Q: What are the two sequences?

A: The target, a polymerase nucleotidyl transferase domain-containing protein from Rhodospirillales, is: MNHGLTPSHITIIADVLAPFALQIERVGLFGSRATGTQKPGSDIDLVLYGPLTEAMVDRLWTRFTESLLPVSVDVVAYALIQWPALQRHIDSTMLPLLSQQDLIRLGQKAA

The starting nanobody is: QVQLVESGGGLVQAGGSLRLSCAASGSISDLYSMGWYRQAPGKQREVVATSYYNGRTRYADSVKGRFTISRDNDKNTVDLQMNNLKPEDTADYYCRARDYEGPDHSESYWGQGTQVTVSS

This is the structural model for those sequences.
Amino acid sequence: MNHGLTPSHITIIADVLAPFALQIERVGLFGSRATGTQKPGSDIDLVLYGPLTEAMVDRLWTRFTESLLPVSVDVVAYALIQWPALQRHIDSTMLPLLSQQDLIRLGQKAA
Amino acid sequence: QVQLVESGGGLVQAGGSLRLSCAASGSISDLYSMGWYRQAPGKQREVVATSYYNGRTRYADSVKGRFTISRDNDKNTVDLQMNNLKPEDTADYYCRARDYEGPDHSESYWGQGTQVTVSS
């Protein structure tokens, strides 16, 4: 419900994801921001759905660490998860954040 | 719930090496990730290296090739071998752990930190 992210935070997230927008079917939150239990300094935990590779995730990790976001970002690709407990956690908590159309629209503005 | 204790910090000359160790109170095999962060005075905390449950590791570009993160399941530690240290590596270094066991366990766990000073 209330994930505590501002529109500015969401714009930065979309800008970071934009190079891979066509491979990202949708973006969700998990962890404390998905359950509404976050603190102001809590991480942003993102799950990406779509045909992402480990190399794309590695690049996204670097892009998030270099971004202006004031908190740490953990990004995972759902199709690459190999730990069932994490997969079940995401399945039970995921809160939709951005669609593929959102990423394409916001990425065009960032260009 | 998870307590983390760092050790291994100190003063070292540029070009030298240090090995940091982070001991966990619970089994590290129950954690999604463990990693090292650093914070220099007046700067934001930044990620240095992360070790994930599936054996993958990730490094900040500034430390690639010089730092190596590793797990020691026998000692239940995550270590950071730091080689060819530079003055810009001077910072407080923090161990971080994450798990995802239930919604209440989505928070990070942090150690108290260990200071690394690299003199020129």
């Amino acid at each position: 419900m209330n994930h505590g992210l501002t529109p500015s935070h969401i714009t930065i997230i979309a800008d970071v994801l934009a190079p891979f927008a066509l491979q990202i079917e949708r973006v969700g939150l998990f962890g404390s921001r998905a359950t509404g239990t976050q603190k102001p300094g809590s991480d942003i935990d993102l799950v990406l759905y779509g045909p992402l590779t480990e190399a794309m995730v590695d690049r996204l990790w670097t892009r998030f660490t270099e971004s202006l976001l004031p908190v740490s970002v953990d990004v995972v690709a759902y199709a690459l998860i190999q730990w069932p407990a994490l997969q079940r956690h995401i399945d039970s908590t995921m809160l939709p954040l951005l669609s593929q159309q959102d990423l394409i629209r916001l990425g065009q503005k960032a260009a | 719930q998870v307590q983390l204790v760092e050790s291994g910090g100190g003063l070292v000359q540029a070009g030298g090496s240090l090995r940091l160790s982070c001991a966990a109170s619970g089994s590290i095999s129950d954690l999604y990730s463990m990693g090292w962060y650093r914070q220099a005075p007046g700067k934001q905390r930044e990620v240095v290296a992360t070790s994930y449950y599936n054996g993958r590791t990730r490094y900040a570009d500034s430390v690639k090739g010089r730092f190596t993160i590793s797990r020691d399941n026998d000692k239940n530690t995550v270590d950071l071998q730091m080689n060819n240290l530079k003055p810009e590596d001077t910072a407080d270094y923090y161990c971080r752990a994450r798990d995802y066991e239930g919604p209440d366990h989505s928070e990070s766990y942090w150690g108290q930190g260990t200071q690394v000073t690299v003199s020129s």

Numbering runs sequentially along each chain, without an antibody scheme. All structures and binding effects here are computed, and none has been tested experimentally.

Q: What is the site like?

A: The target offers acidic patches at Asp43, Asp45 and Asp74 and at Glu54 and Asp58, alongside nonpolar and aromatic surfaces at Phe30, Trp61, Trp83, Leu86 and His89.

Q: What does Arg58Lys do in CDR2?

A: It is predicted to be tolerated, with no real change. Lysine still rests against the target's Trp61 and trades a salt bridge with Asp58 for a hydrogen bond to the Val73 backbone, perhaps an even exchange. The starting design remains the current lead.

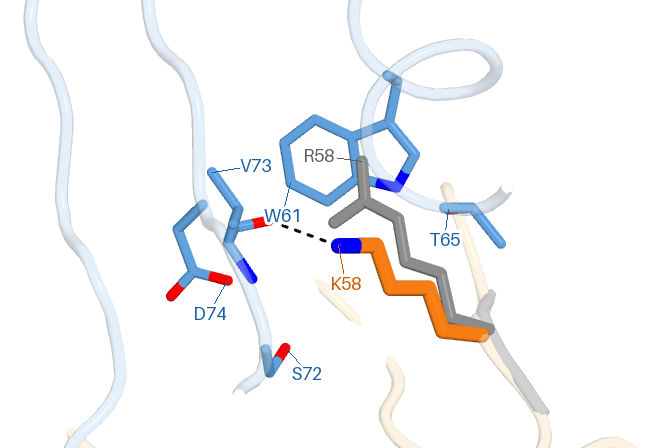
Arg58Lys near target Trp61, Val73 and Asp74, with the old binder overlaid on the new pose, the old side chain gray, the new orange and target residues blue. Here and below, any dashes link polar atoms that lie close in one sampled model; a bond that most other predictions lack is treated as absent in the text.

Q: And Leu31Met in CDR1?

A: This mutation is expected to enhance affinity and joins the current lead. Both side chains only graze the target's Trp83, so the contacts leave the gain unexplained.

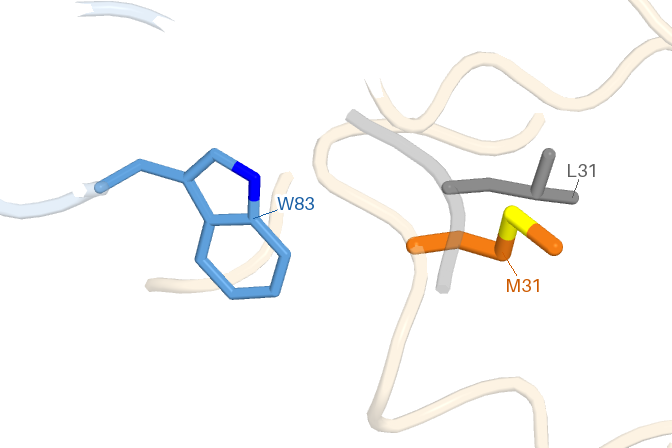
Leu31Met beside target Trp83.

Q: What about Tyr53Leu in CDR2?

A: It is predicted to be severely damaging. Tyrosine lies against the target's Gln82 and Trp83 and hydrogen-bonds to the Gln82 backbone. Leucine has neither ring nor hydroxyl, and no reliable binding pose emerges.

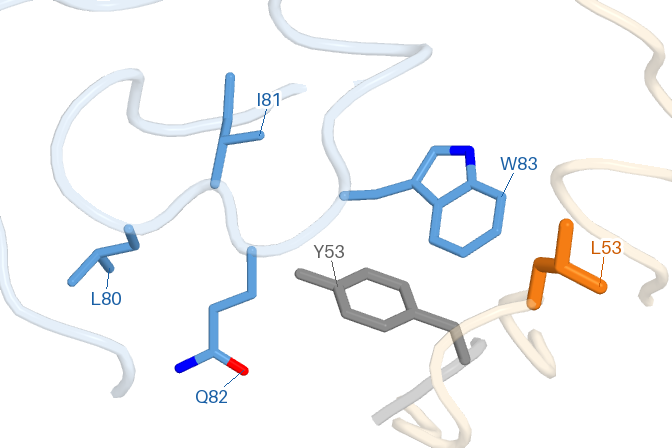
Tyr53Leu with target Leu80 through Trp83.

Q: How does Asp30Val + Tyr52Ile + Tyr100Trp + His105Glu fare, across all three CDRs?

A: The calculation disfavors it. Val30 gains packing on the target's Trp83, and Trp100 covers much of the old tyrosine's patch, but Ile52 and Glu105 make no lasting contact, forfeiting the histidine's packing on target His89. The pose also moves, and no single mutation can be blamed.

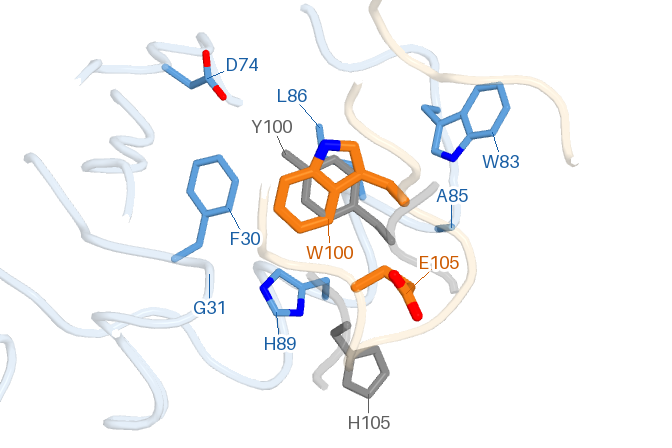
Tyr100Trp and His105Glu near target Phe30, Leu86 and His89.

Q: What happens with Ser106Asp in CDR3?

A: The design is predicted to bind more weakly. Serine brushes the target's Gly31 and Ser32, whereas aspartate only skims Lys39. Binder Tyr53 also loses its packing on target Gln82. A larger, charged residue may fit poorly here.

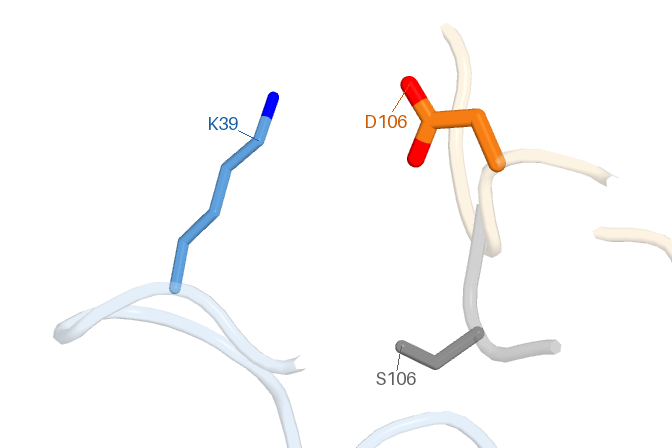
Ser106Asp near target Lys39, with the old binder overlaid on the new pose.

Q: And Arg56Ile + Asp104Gly, in CDR2 and CDR3?

A: The pair is predicted to be advantageous and enters the current lead. Isoleucine gives up salt bridges to the target's Glu54 and Asp58 for a light touch on Glu54, and position 104 has no stable contact either way. The contacts offer no explanation, though exposed salt bridges often contribute little.

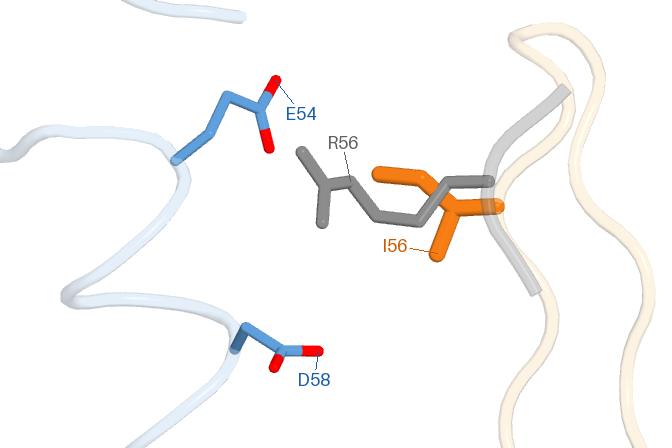
Arg56Ile beside target Glu54 and Asp58.

Q: What about Asp30Leu + Tyr53Gln, in CDR1 and CDR2?

A: Together they are expected to reduce affinity. Both new side chains lean on the target's Trp83, but glutamine lacks tyrosine's hydrogen bond and packing with Gln82. That loss may outweigh the contacts gained elsewhere.

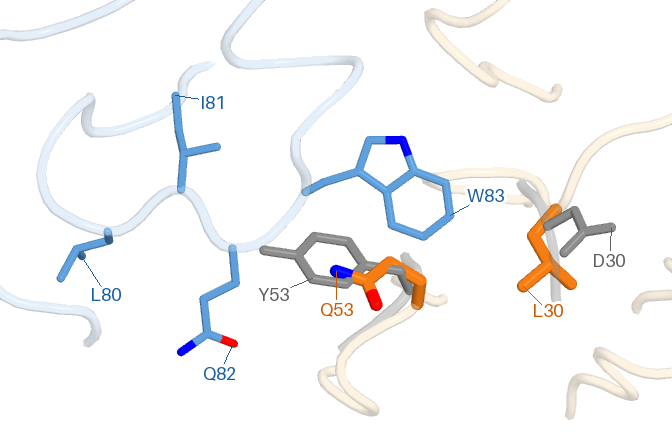
Tyr53Gln and Asp30Leu with target Leu80 through Trp83.

Q: How about Ser29Asp + Ser106Arg, in CDR1 and CDR3?

A: Weaker binding is predicted. Position 29 still grazes the target's Trp83, while Arg106 loses serine's light contacts with Gly31, Ser32 and His89. Arginine may be too bulky, though it is not tried alone.

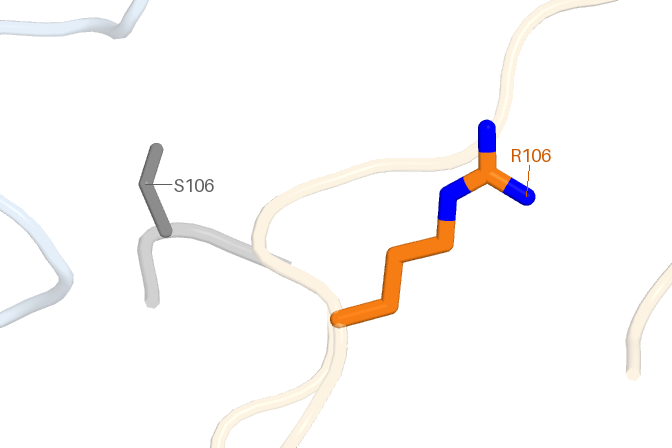
Ser106Arg, with the old binder overlaid on the new pose.

Q: What does Tyr53Ile do?

A: The calculation strongly disfavors it. Isoleucine keeps the packing on the target's Trp83 but loses both interactions with Gln82. Taken with leucine and glutamine, this suggests the position needs tyrosine's reach, ring and hydroxyl in combination.

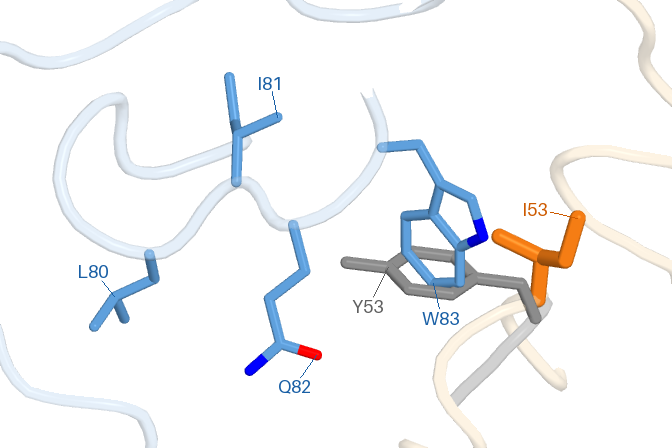
Tyr53Ile with target Leu80 through Trp83.

Q: And Tyr32His in CDR1, with Arg98Lys + Glu101Leu + Glu107Phe in CDR3?

A: The set is predicted to be damaging. Lys98 pairs with the target's Asp43, Asp45 and Asp74, where arginine reaches only Asp45, and Leu101 settles on Trp83, Ala85 and His89. However, His32 loosens tyrosine's packing on target Trp83 and Leu86, and Phe107 finds no partner. Those two mutations may cancel any gain.

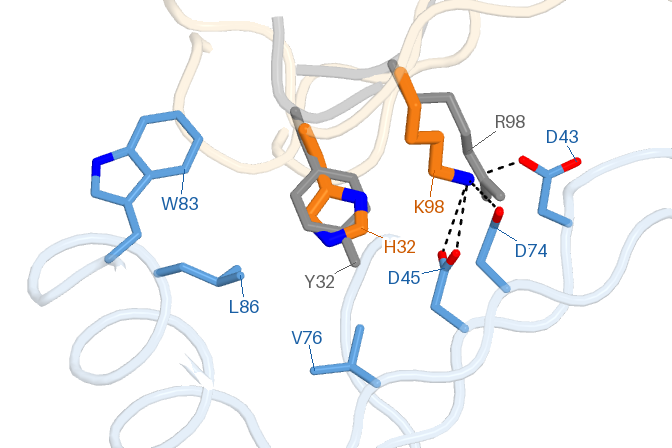
Arg98Lys and Tyr32His near target Asp43, Asp45, Asp74, Trp83 and Leu86, with the old binder overlaid on the new pose.

Q: What about Tyr32Leu + Tyr53Ile + Arg58Lys + Tyr100Phe, spanning the CDRs?

A: This design is predicted to bind far more weakly, and has no dependable pose. It alters the tyrosines that cover the target's Phe30, Gln82, Trp83 and Leu86. Tyr53Ile alone is already very costly in the calculation, so the other mutations cannot be judged.

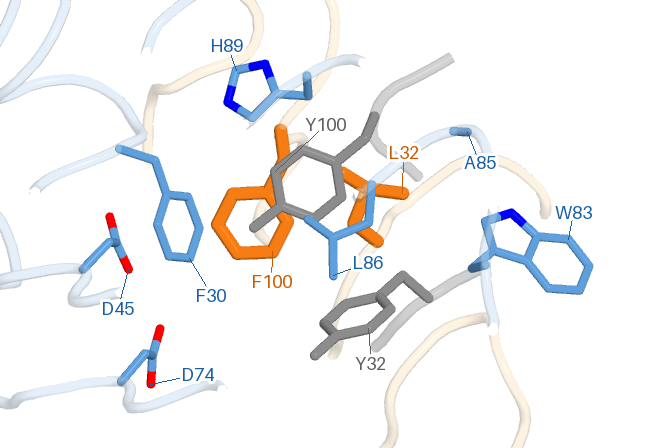
Tyr100Phe and Tyr32Leu near target Phe30, Trp83 and Leu86.

Q: How does Tyr100Arg + Ser106Tyr fare in CDR3?

A: It is expected to reduce affinity. Tyr100 spans the target's Phe30, Ala85, Leu86 and His89, whereas arginine packs only on Trp83. The new Tyr106 takes over Leu86 and His89, but apparently cannot replace the original ring.

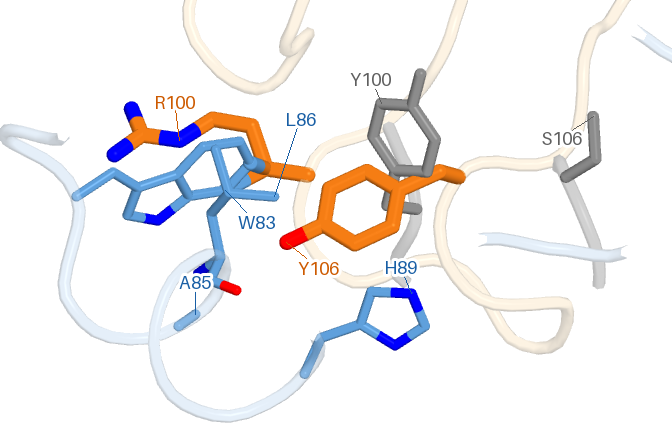
Tyr100Arg and Ser106Tyr near target Trp83, Ala85, Leu86 and His89, with the old binder overlaid on the new pose.

Q: And Asp99Glu + His105Gly, in the same loop?

A: The calculation disfavors the pair. Position 99 has no lasting contact, position 105 still skims the target's His89, and binder Tyr100 slips off target Ala85. These small changes explain little, though glycine may loosen the loop.

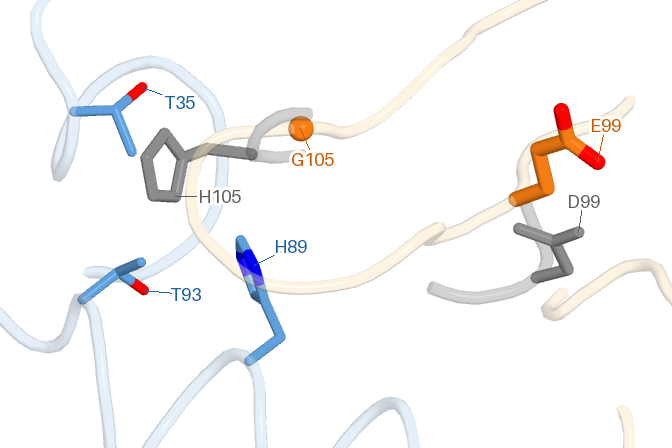
His105Gly and Asp99Glu with target Thr35, His89 and Thr93.

Q: What about Thr50Pro + Tyr59Phe in CDR2, with Arg98Lys + Glu101Leu in CDR3?

A: Tighter binding is predicted, and this becomes the current lead. Pro50 adds packing on the target's Trp61, which position 59 still only brushes. Lys98 again bridges Asp43, Asp45 and Asp74, and Leu101 puts a nonpolar side chain against Trp83, Ala85 and His89, where glutamate merely grazes Ala85.

Binder Tyr100 leaves target Ala85 and His89 but gains a hydrogen bond to Asp45. The CDR3 pair also appears in an earlier disfavored round, so its companions seem to matter, and no mutation earns sole credit.

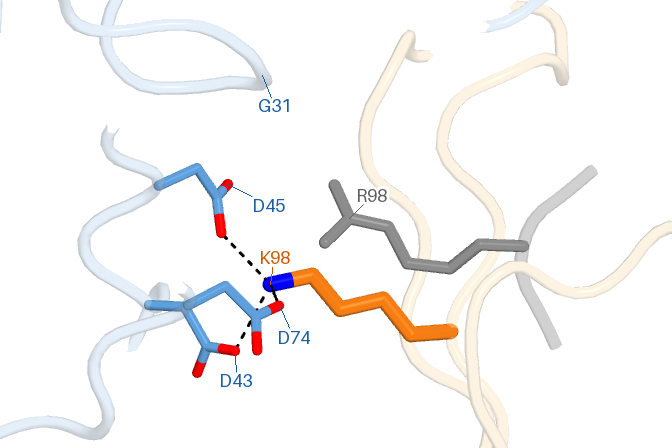
Arg98Lys among target Gly31, Asp43, Asp45 and Asp74.

Q: What does Ser29Ala + Gly102Glu do, in CDR1 and CDR3?

A: It is predicted to be damaging. Neither position holds a contact before or after, so the effect looks indirect: binder His105 loses the hydrogen bond and packing it has with target His89 in the current lead.

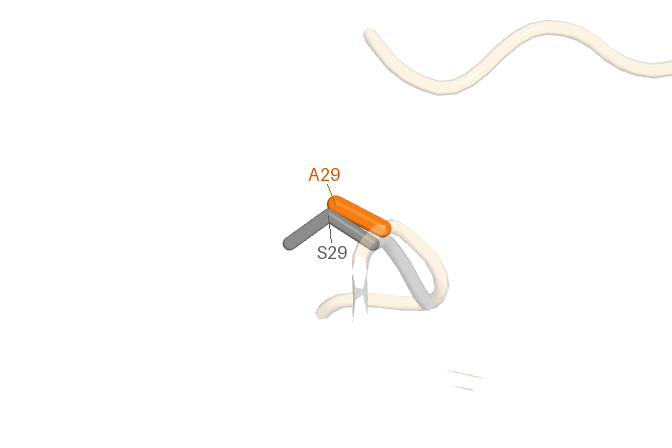
Ser29Ala in close-up.

Q: And Ser29Ala + His105Leu?

A: This is expected to reduce affinity. Ala29 stays clear of the target. His105 packs on the target's Thr35 and His89 and hydrogen-bonds to the latter, and leucine keeps none of that.

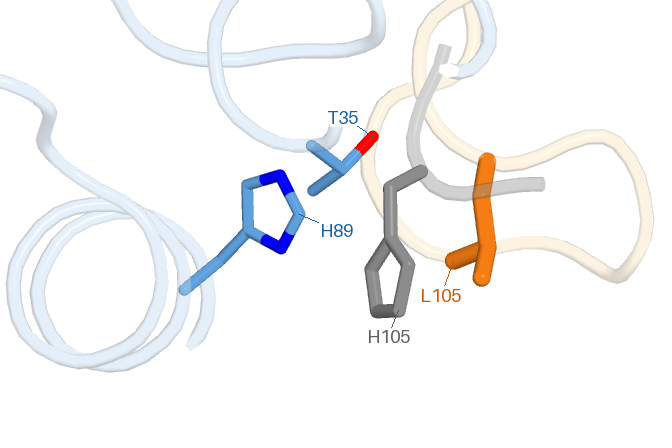
His105Leu beside target Thr35 and His89.

Q: How about Asp30Asn in CDR1, with Arg96Val + His105Ala + Ser106Tyr in CDR3?

A: The calculation heavily disfavors it and finds no trustworthy pose. Valine cannot form Arg96's salt bridge to the target's Asp43, alanine cannot hydrogen-bond to His89, and tyrosine may crowd Gly31 and Ser32. Asp30 only brushes target Trp83. The individual costs cannot be separated.

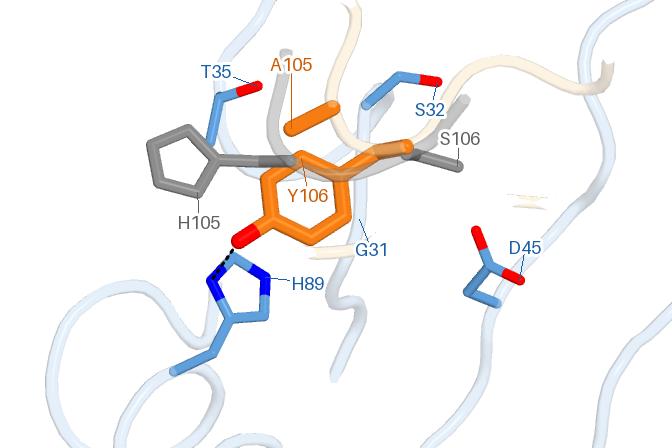
Ser106Tyr and His105Ala near target Gly31, Ser32, Thr35 and His89.

Q: What does Gly102Glu do alone?

A: The design is predicted to bind more weakly. Position 102 still has no stable contact, yet binder His105 again loses its hold on target His89. Glycine may allow a loop shape that positions the histidine.

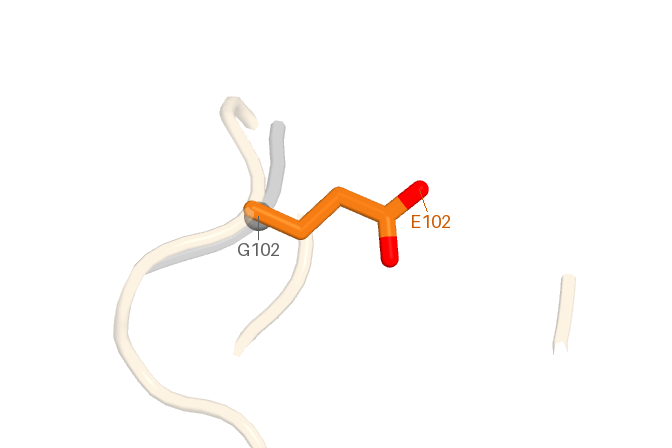
Gly102Glu in close-up.

Q: And His105Leu alone?

A: It is predicted to be highly damaging. Leucine packs on the target's His89 but loses the hydrogen bond and the Thr35 contact. The pose moves, pulling binder Tyr32 off target Val76 and Leu86, and framework Val47 off target Trp61. Histidine's polar ring may help set the binder's orientation. Why the version with Ser29Ala suffers less is unclear.

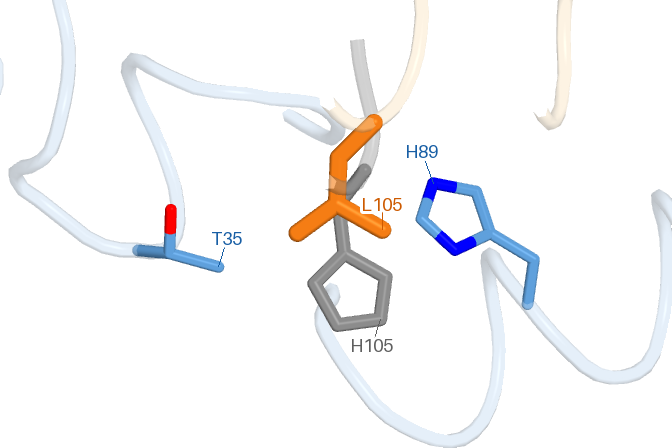
His105Leu near target Thr35 and His89.

Q: Which design is best overall?

A: The one carrying Leu31Met + Thr50Pro + Arg56Ile + Tyr59Phe + Arg98Lys + Glu101Leu + Asp104Gly. It is predicted to bind far more tightly than the start, with a confidently modeled interface.

Its sequence is: QVQLVESGGGLVQAGGSLRLSCAASGSISDMYSMGWYRQAPGKQREVVAPSYYNGITRFADSVKGRFTISRDNDKNTVDLQMNNLKPEDTADYYCRAKDYLGPGHSESYWGQGTQVTVSS

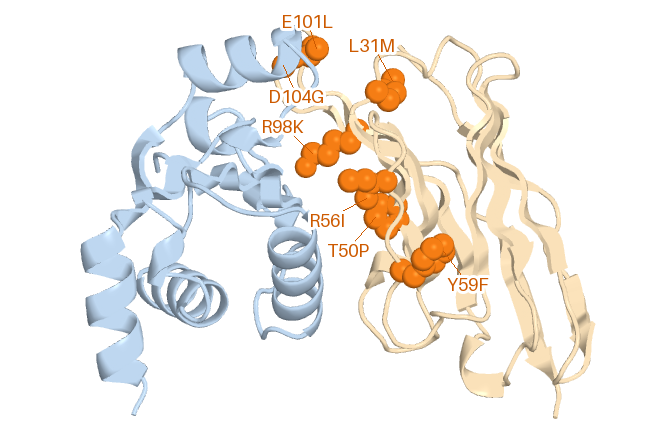
The final complex, with the target pale blue, the binder pale orange and the mutated side chains as orange spheres.

Q: What does this target want from a binder?

A: The predictions favor aromatic and nonpolar cover for its hydrophobic surfaces, with well-placed hydrogen bonds. The clearest cases are binder Tyr53 against target Gln82 and Trp83, and binder His105 against target Thr35 and His89. With less direct evidence, they favor binder Tyr32 and Tyr100 around target Leu86, Leu101 on target Trp83, and Val47 and Pro50 on target Trp61.

They also favor positive side chains at binder positions 96 and 98, facing the target's cluster of Asp43, Asp45 and Asp74. Binder position 58 accepts arginine or lysine, while position 56 can do without a charge.

They disfavor aliphatic replacements at binder positions 53 and 105, glutamate in place of Gly102, and, more tentatively, charged or bulky replacements for Ser106.